The site on this DUF3601 domain-containing protein from Bacillota poses a mixed chemical problem. Aromatic rings lie among acidic loop residues and polar strand residues, so a binder must cover nonpolar surface while supplying partners for the polar groups it buries. The starting design is a helical minibinder of 71 residues.

Target sequence: MTGPKKIGFWSDLKAENIGKQRGFLYNGHKYRVIKDFIDYDGTTHNKGEVWTFLAYSFNYYDNGLQWFITFDGDEEWSIPLFLDDMEQQDIDSHPEVYIEVYN

Starting binder sequence: SLKAAIDARRREIFSRIIEFLRKKGLVTEEEAEEYREAVNRDPSDVERTQAVVNADPEAKAEFNKIVEEVK

Predicted structure:
């Protein structure tokens, strides 16, 4: 996991490869981790972790996926996932296994 | 490691495309220096450069060429 940056540092960029919605992840919605996973930087995201989804980026040249999130609305973090790694591909393909909507 | 290989490849690709953008006048000298430093420090810090590339058809073409050459 990479950061912190000021809120909007990545998520407010106007780029073709940045989107505000991916699968059941929507800008401004909160999510809770329900199954531990390890991101591409080696950070463990433990069951019970809660954040707000802001945006994602996808980089075709290395199948790099980043989730841009905030814990507190003040700082932005990137959760990197590389889809050539089968475990990380599973997180993107079946996100309902790893995270759920948090109300 | 796979991470080290990906990070090295990103640094190479972005070093080359940032120089192309500078020569084309699509970024200032100051922006080019900042974007080079950003990717060298953090290979995931590429989205500002990517945004400039995606806005210009010639830069997009050069980016795709660089991606193929660095493989």
């Amino acid at each position: 996991m990479t950061g912190p940056k000021k809120i909007g540092f990545w998520s407010d960029l106007k780029a073709e490869n940045i989107g505000k919605q991916r699968g059941f992840l929507y800008n401004g919605h909160k999510y809770r981790v329900i199954k531990d996973f390890i991101d591409y930087d080696g950070t463990t995201h433990n069951k019970g972790e809660v954040w707000t989804f802001l945006a994602y980026s996808f980089n075709y040249y290395d199948n790099g996926l980043q989730w841009f999130i905030t814990f507190d609305g003040d700082e932005e973090w990137s959760i990197p996932l590389f889809l050539d790694d089968m475990e990380q591909q599973d997180i993107d393909s079946h996100p309902e296994v790893y995270i759920e909507v948090y109300n | 490691s796979l991470k080290a290989a990906i990070d090295a490849r990103r640094r190479e690709i972005f070093s080359r495309i940032i120089e192309f953008l500078r020569k084309k006048g699509l970024v200032t000298e100051e922006e080019a220096e900042e974007y080079r430093e950003a990717v060298n420090r953090d290979p995931s810090d590429v989205e500002r450069t990517q945004a400039v590339v995606n806005a210009d058809p010639e830069a997009k073409a050069e980016f795709n060429k660089i991606v193929e050459e660095v493989k």

All structures and effects on binding come from computer modelling, and none is measured. Each mutant is built on the running best, initially the starting design, and compared with it. Mutations are always in the binder.

## Mutant 1: Arg9→Ser and Phe63→Val

Together, Arg9→Ser and Phe63→Val are predicted to diminish binding. In the starting design, Arg9 in helix 1 hydrogen-bonds to the backbone of target Tyr61, while Phe63 in helix 4 rests against target Tyr60 and Tyr61. Both replacements are shorter and may leave this loop less supported, but the mutant cannot be placed reliably on the target, so its contacts are unknown.

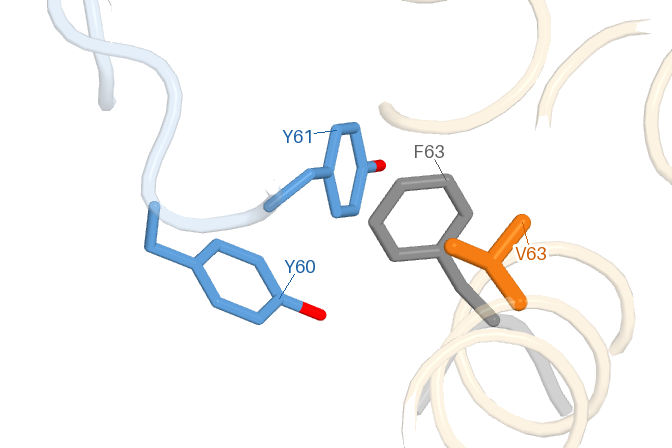
Phe63→Val near target Tyr60 and Tyr61, with the old side chain in gray, the new one in orange and target residues in blue. Each close-up shows one of several predicted models, with close polar atoms joined by dashes; the text goes by what most predictions agree on, which may be fewer bonds.

## Mutant 2: Gln50→Met and Phe63→Val

Pairing Gln50→Met with Phe63→Val is expected to reduce affinity. Gln50 in helix 3 only grazes target Asn17, Asn59 and Tyr61, and methionine removes its polar amide. The modelled placement is again uncertain. Loss of the Phe63 ring, shared with mutant 1, is a plausible cause, though neither mutant isolates it.

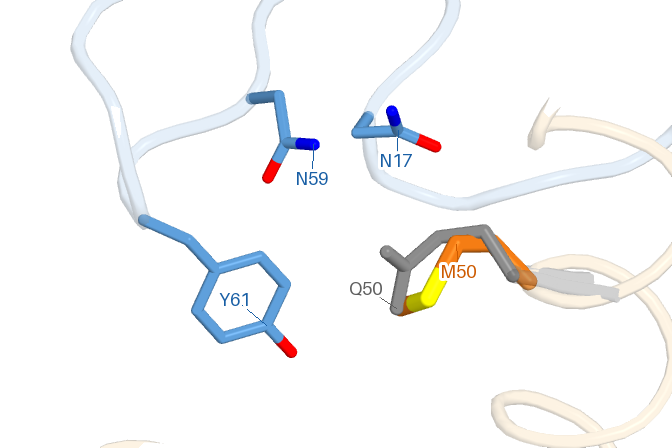
Gln50→Met near target Asn17, Asn59 and Tyr61.

## Mutant 3: Ile6→Arg and Ser44→Met

With Ile6→Arg and Ser44→Met, the design ranks higher and becomes the running best. Arg6 in helix 1 retains the isoleucine's contacts with target Tyr40, Asp62 and Phe82 and adds a hydrogen bond to Tyr40. In the binder's loop, Ser44 scarcely reaches target Thr2 and Gln66, whereas Met44 lies against Gln66 and Pro80 and hydrogen-bonds to Gln66 through its backbone. Both longer side chains appear to fill available space, and either could account for the gain.

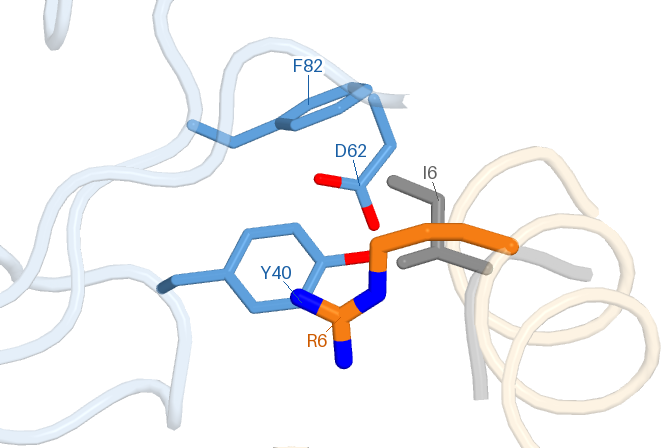
Ile6→Arg near target Tyr40, Asp62 and Phe82.

## Mutant 4: Phe20→Tyr

Phe20→Tyr is predicted to boost binding and is carried forward. Neither ring at this helix 1 position makes lasting contact with the target. Binder Met44 now also meets target Phe82, so the added hydroxyl may act indirectly, but the contacts do not show how.

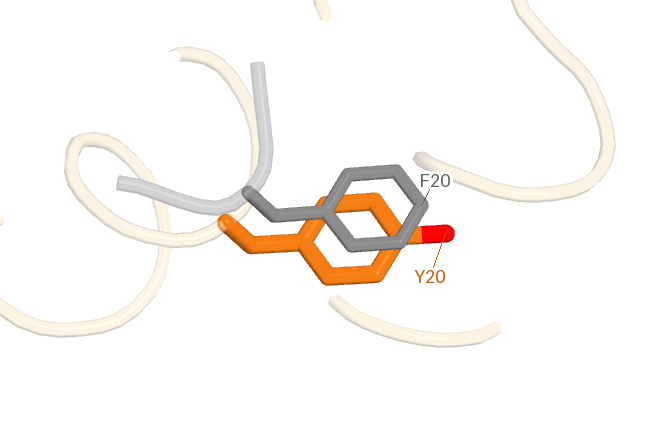
Phe20→Tyr, with no target residue close enough to be drawn.

## Mutant 5: Leu2→Arg and Arg48→Val

The combination of Leu2→Arg and Arg48→Val is expected to enhance affinity, making this the running best. Position 2 in helix 1 has no persistent target contact before or after. In helix 3, Arg48 lies against target Phe9 and Leu13, and Val48 keeps only Phe9. Hydrogen bonds also appear from binder Asp45 to target Trp10 and from binder Gln50 to target Tyr61. A compact, uncharged side chain may suit this nonpolar patch and let its neighbors settle, although a contribution from Arg2 cannot be excluded.

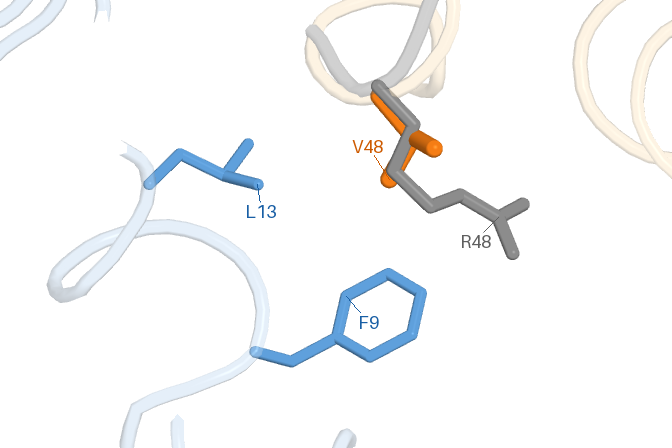
Arg48→Val near target Phe9 and Leu13.

## Mutant 6: Asp45→Leu

Asp45→Leu ranks far lower than the running best. In the binder's loop, Asp45 forms a salt bridge with target Lys5 and a hydrogen bond with target Trp10. Leucine can form neither and merely brushes those residues and Phe9. Binder Asp7 and Met44 also lose contacts with target Tyr40, and binder Asp42 loses its hydrogen bond to target Thr2, suggesting that the carboxylate steadies a wider region.

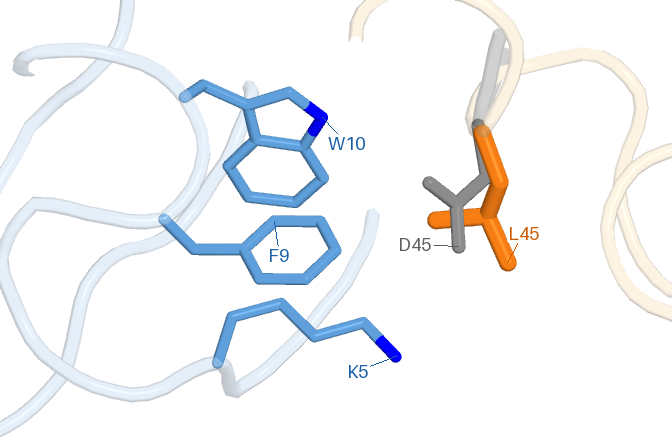
Asp45→Leu near target Lys5, Phe9 and Trp10.

## Mutant 7: Asp7→Lys and Phe63→Asn

Asp7→Lys with Phe63→Asn is predicted to diminish binding sharply. Asp7 in helix 1 hydrogen-bonds to target Tyr40 and Phe63 lies against target Tyr61, but neither replacement holds a steady contact. Other contacts shift both ways: binder Arg6 regains a hydrogen bond to Tyr40, for example, while binder Lys3 loses one. Giving up both a hydrogen-bond acceptor and an aromatic surface probably explains the drop, in unknown proportions.

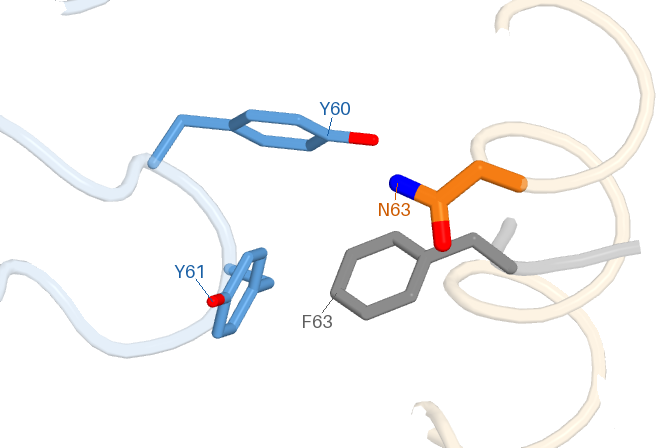
Phe63→Asn near target Tyr60 and Tyr61.

## Mutant 8: Glu47→Met and Asn54→Asp

Combining Glu47→Met and Asn54→Asp, both in helix 3, is expected to reduce affinity greatly. Glu47 lies against target Trp10 and Ser57 and hydrogen-bonds to Asn17, Ser57, Asn59 and Gln66. Methionine keeps the packing and reaches target Ile18, but makes none of those bonds, probably leaving polar groups unsatisfied. At position 54, a hydrogen bond to target Asn17 gives way to one with the backbone of target Glu16, bringing a negative charge near an acidic residue.

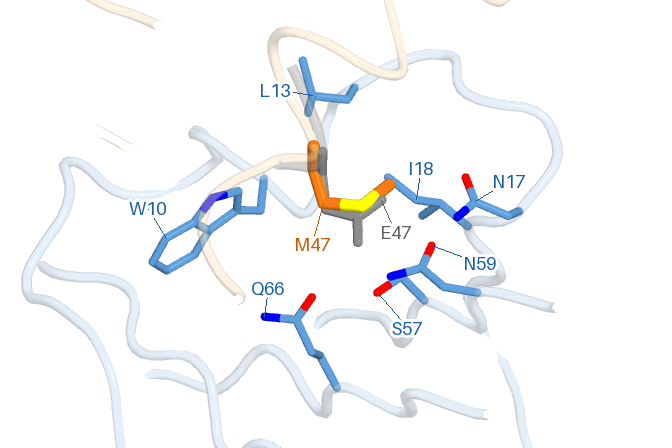
Glu47→Met near target Trp10, Leu13, Asn17, Ile18, Ser57, Asn59 and Gln66.

## Mutant 9: Gln50→Glu and Asn64→Met

Gln50→Glu plus Asn64→Met leaves predicted binding about the same, and the running best stands. Glu50 keeps the hydrogen bond to target Tyr61, packs against that residue and adds a bond to target Asn59. In helix 4, Asn64 hydrogen-bonds to target Tyr60, which Met64 hardly reaches. The gain and loss may cancel, or both may be minor.

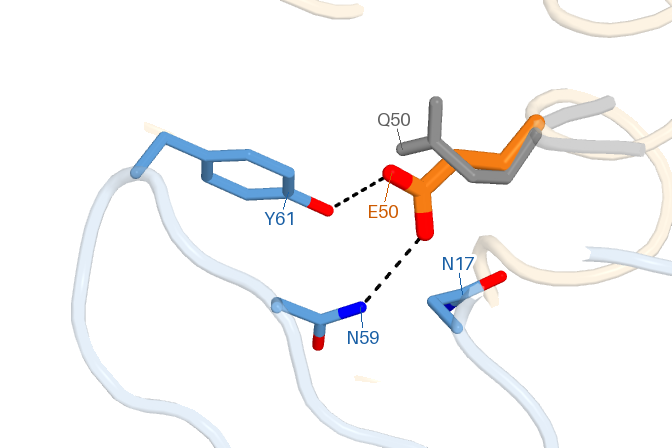
Gln50→Glu near target Asn17, Asn59 and Tyr61.

## Mutant 10: Arg9→Met

Arg9→Met ranks about level with the running best and is not retained. The arginine's hydrogen bond to the backbone of target Tyr61 is replaced by packing against target Asp62, and binder Gln50 also loses its bond to Tyr61. These bonds therefore seem dispensable, at least when a long side chain still covers the target loop.

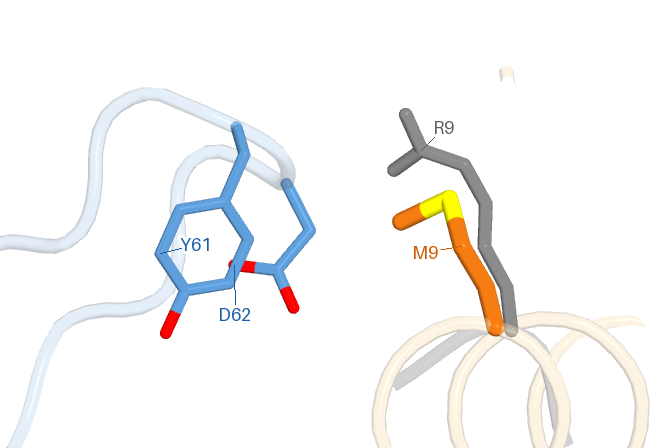
Arg9→Met near target Tyr61 and Asp62.

## Mutant 11: Asp45→Gln

A large loss of affinity is expected from Asp45→Gln, which is discarded. Glutamine rests against target Thr2 and reproduces neither the salt bridge to target Lys5 nor the hydrogen bond to Trp10. The backbone bond from binder Lys3 to target Tyr40 also disappears. Polarity alone seems insufficient here, pointing to aspartate's charge, its shorter reach, or both.

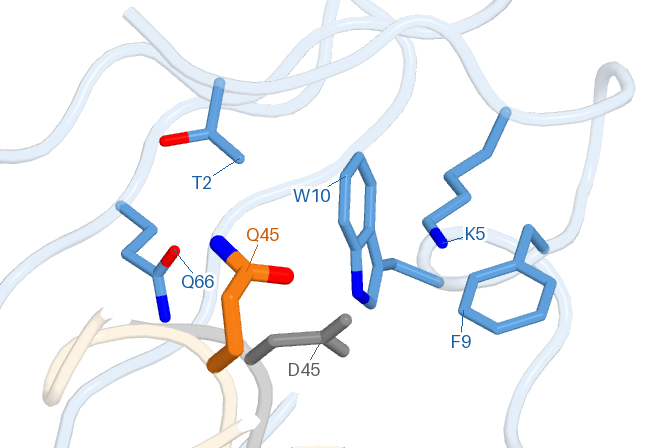
Asp45→Gln near target Thr2, Lys5, Phe9, Trp10 and Gln66.

## Mutant 12: Glu47→Met and Lys60→Arg

The mutant carrying Glu47→Met and Lys60→Arg ranks much lower. Arg60 in helix 4 preserves the lysine's salt bridge to target Glu16, whereas Met47 keeps only the contact with target Trp10. Because the change at position 60 is conservative, the missing Glu47 hydrogen bonds are the likelier cause, consistent with mutant 8.

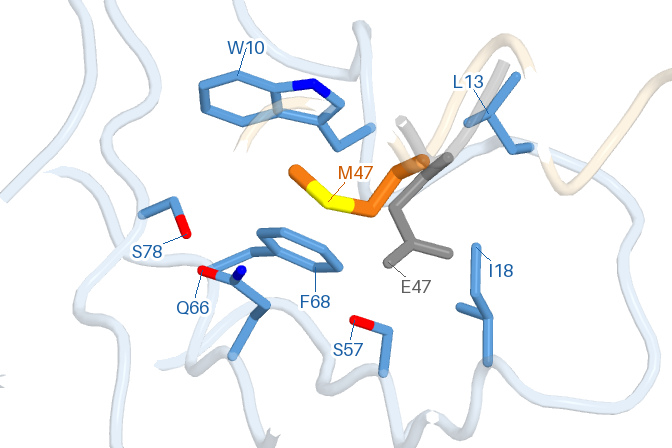
Glu47→Met near target Trp10, Leu13, Ile18, Ser57, Gln66, Phe68 and Ser78.

## Mutant 13: Arg9→Ser and Met44→Phe

Introducing Arg9→Ser and Met44→Phe is predicted to diminish binding. Ser9 loses the bond to target Tyr61 without gaining the packing seen with methionine. Phe44 covers target Tyr40, Gln66, Pro80 and Phe82, as Met44 does, and adds Gly64, but the backbone hydrogen bond to Gln66 is gone. Binder Arg6 also stops packing against target Tyr40. The rigid ring may fit less well, the serine may be too short, or both.

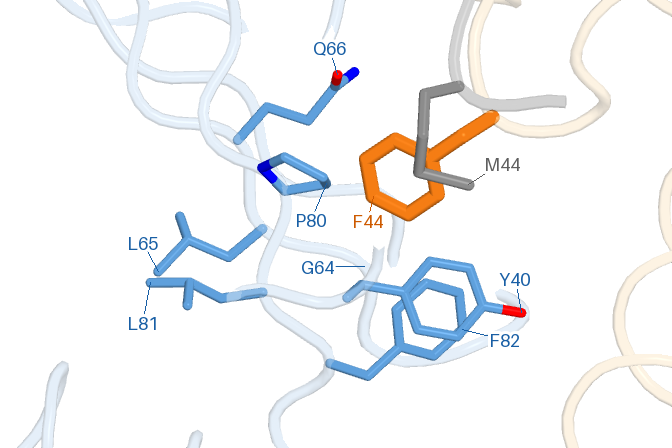
Met44→Phe near target Tyr40, Gly64, Gln66, Pro80 and Phe82.

## Mutant 14: Asp45→Gly

Asp45→Gly is expected to reduce affinity substantially. Glycine offers nothing to target Lys5 or Trp10, and the surrounding binder loop loses contacts too: Asp42 with target Thr2, and Met44 with target Tyr40 and, through its backbone, Gln66. Since glycine adds no bulk, crowding cannot explain all the results at this position. The missing carboxylate is the common factor.

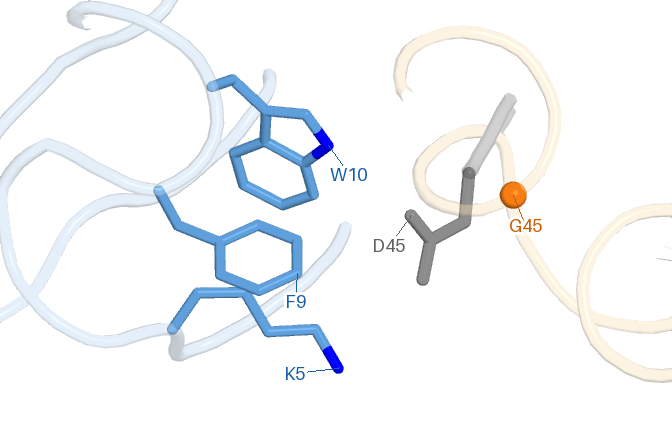
Asp45→Gly near target Lys5, Phe9 and Trp10.

## Mutant 15: Asn54→His

With Asn54→His, expected affinity is essentially unchanged, so the running best remains. Histidine lies against target Glu16 and Asn17 but lacks the asparagine's hydrogen bond to Asn17. Binder Gln50 meanwhile gains a bond to target Asn59 and packing against Tyr61. The lost bond appears either minor or readily offset.

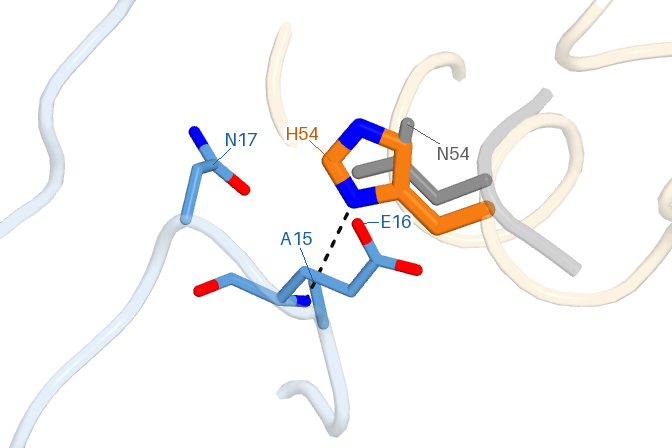
Asn54→His near target Ala15, Glu16 and Asn17.

## Mutant 16: Glu47→Asp and Lys60→Gln

Glu47→Asp together with Lys60→Gln ranks well below the running best. Aspartate keeps the charge but is a methylene shorter, and it only skims target Asn17, Ser57, Asn59 and Gln66, the glutamate's hydrogen-bond partners. Gln60 loses the salt bridge to target Glu16. Reach therefore seems to matter at position 47, although the lost salt bridge may share responsibility.

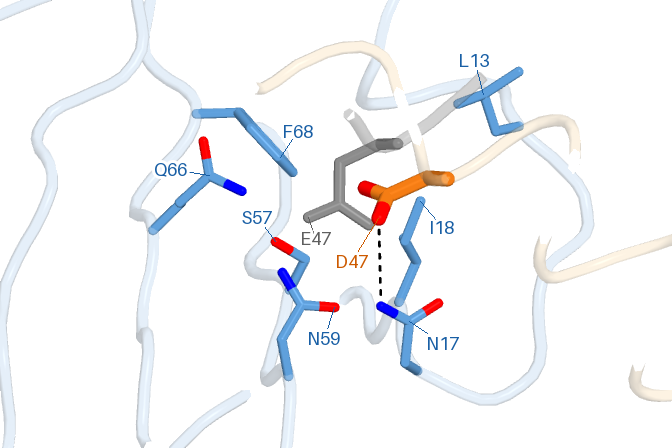
Glu47→Asp near target Leu13, Asn17, Ile18, Ser57, Asn59, Gln66 and Phe68.

## Mutant 17: Lys3→Arg

Lys3→Arg is predicted to diminish binding. In helix 1, Lys3 lies against target Tyr40 and hydrogen-bonds to it through its backbone. Arginine keeps the packing and adds a salt bridge to target Asp41, but the backbone bond is lost, as are the bonds from binder Asp7 to target Tyr40 and binder Gln50 to target Tyr61. The new ion pair may shift the helix at a cost greater than its benefit.

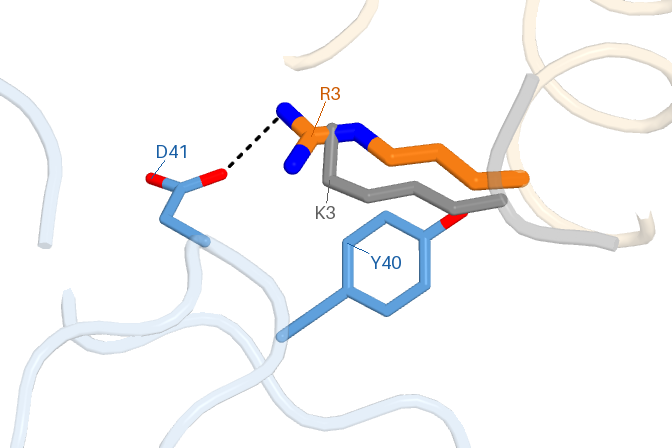
Lys3→Arg near target Tyr40 and Asp41.

## Resulting design

The overall best is mutant 5, which carries Leu2→Arg, Ile6→Arg, Phe20→Tyr, Ser44→Met and Arg48→Val. It ranks far higher than the starting design, and its interface is modelled with confidence.

Final binder sequence: SRKAARDARRREIFSRIIEYLRKKGLVTEEEAEEYREAVNRDPMDVEVTQAVVNADPEAKAEFNKIVEEVK

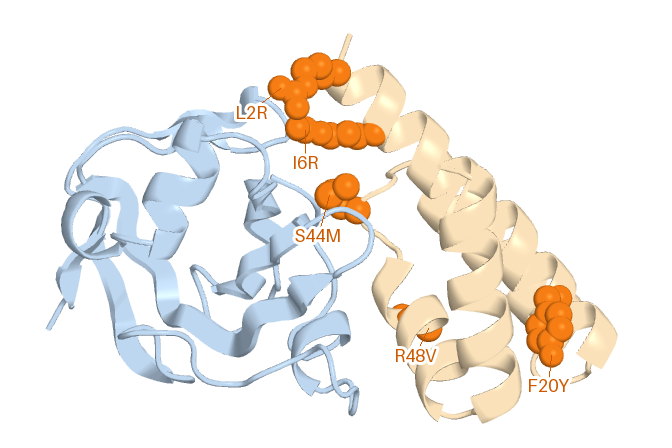
The final complex, with the target in pale blue, the binder in pale orange and side chains that differ from the start as orange spheres.

## What the target wants

The predictions most clearly favor an aspartate at binder position 45, facing target Lys5 and Trp10. They also favor a glutamate at position 47, long enough to hydrogen-bond to target Asn17, Ser57, Asn59 and Gln66, although this residue is only ever changed alongside another.

Around these carboxylates, the favored design places a flexible methionine at 44 against target Tyr40, Gln66, Pro80 and Phe82, a compact valine at 48 against target Phe9, and a phenylalanine at 63 against target Tyr61. Binder Lys3, Arg6 and Asp7 engage target Tyr40, while binder Arg10 and Lys60 pair with target Asp62 and Glu16. Apart from Lys3, these choices rest on paired mutations or modelled contacts alone. Binder Tyr20 is favored without any steady target contact. Position 9 tolerates methionine, 54 tolerates histidine, and Glu50 and Met64 are tolerated together.

The predictions argue against neutralizing Asp45, shortening Glu47 or making it nonpolar, replacing the Phe63 ring with a small side chain, and trading the hydrogen bonds around target Tyr40 for a new salt bridge.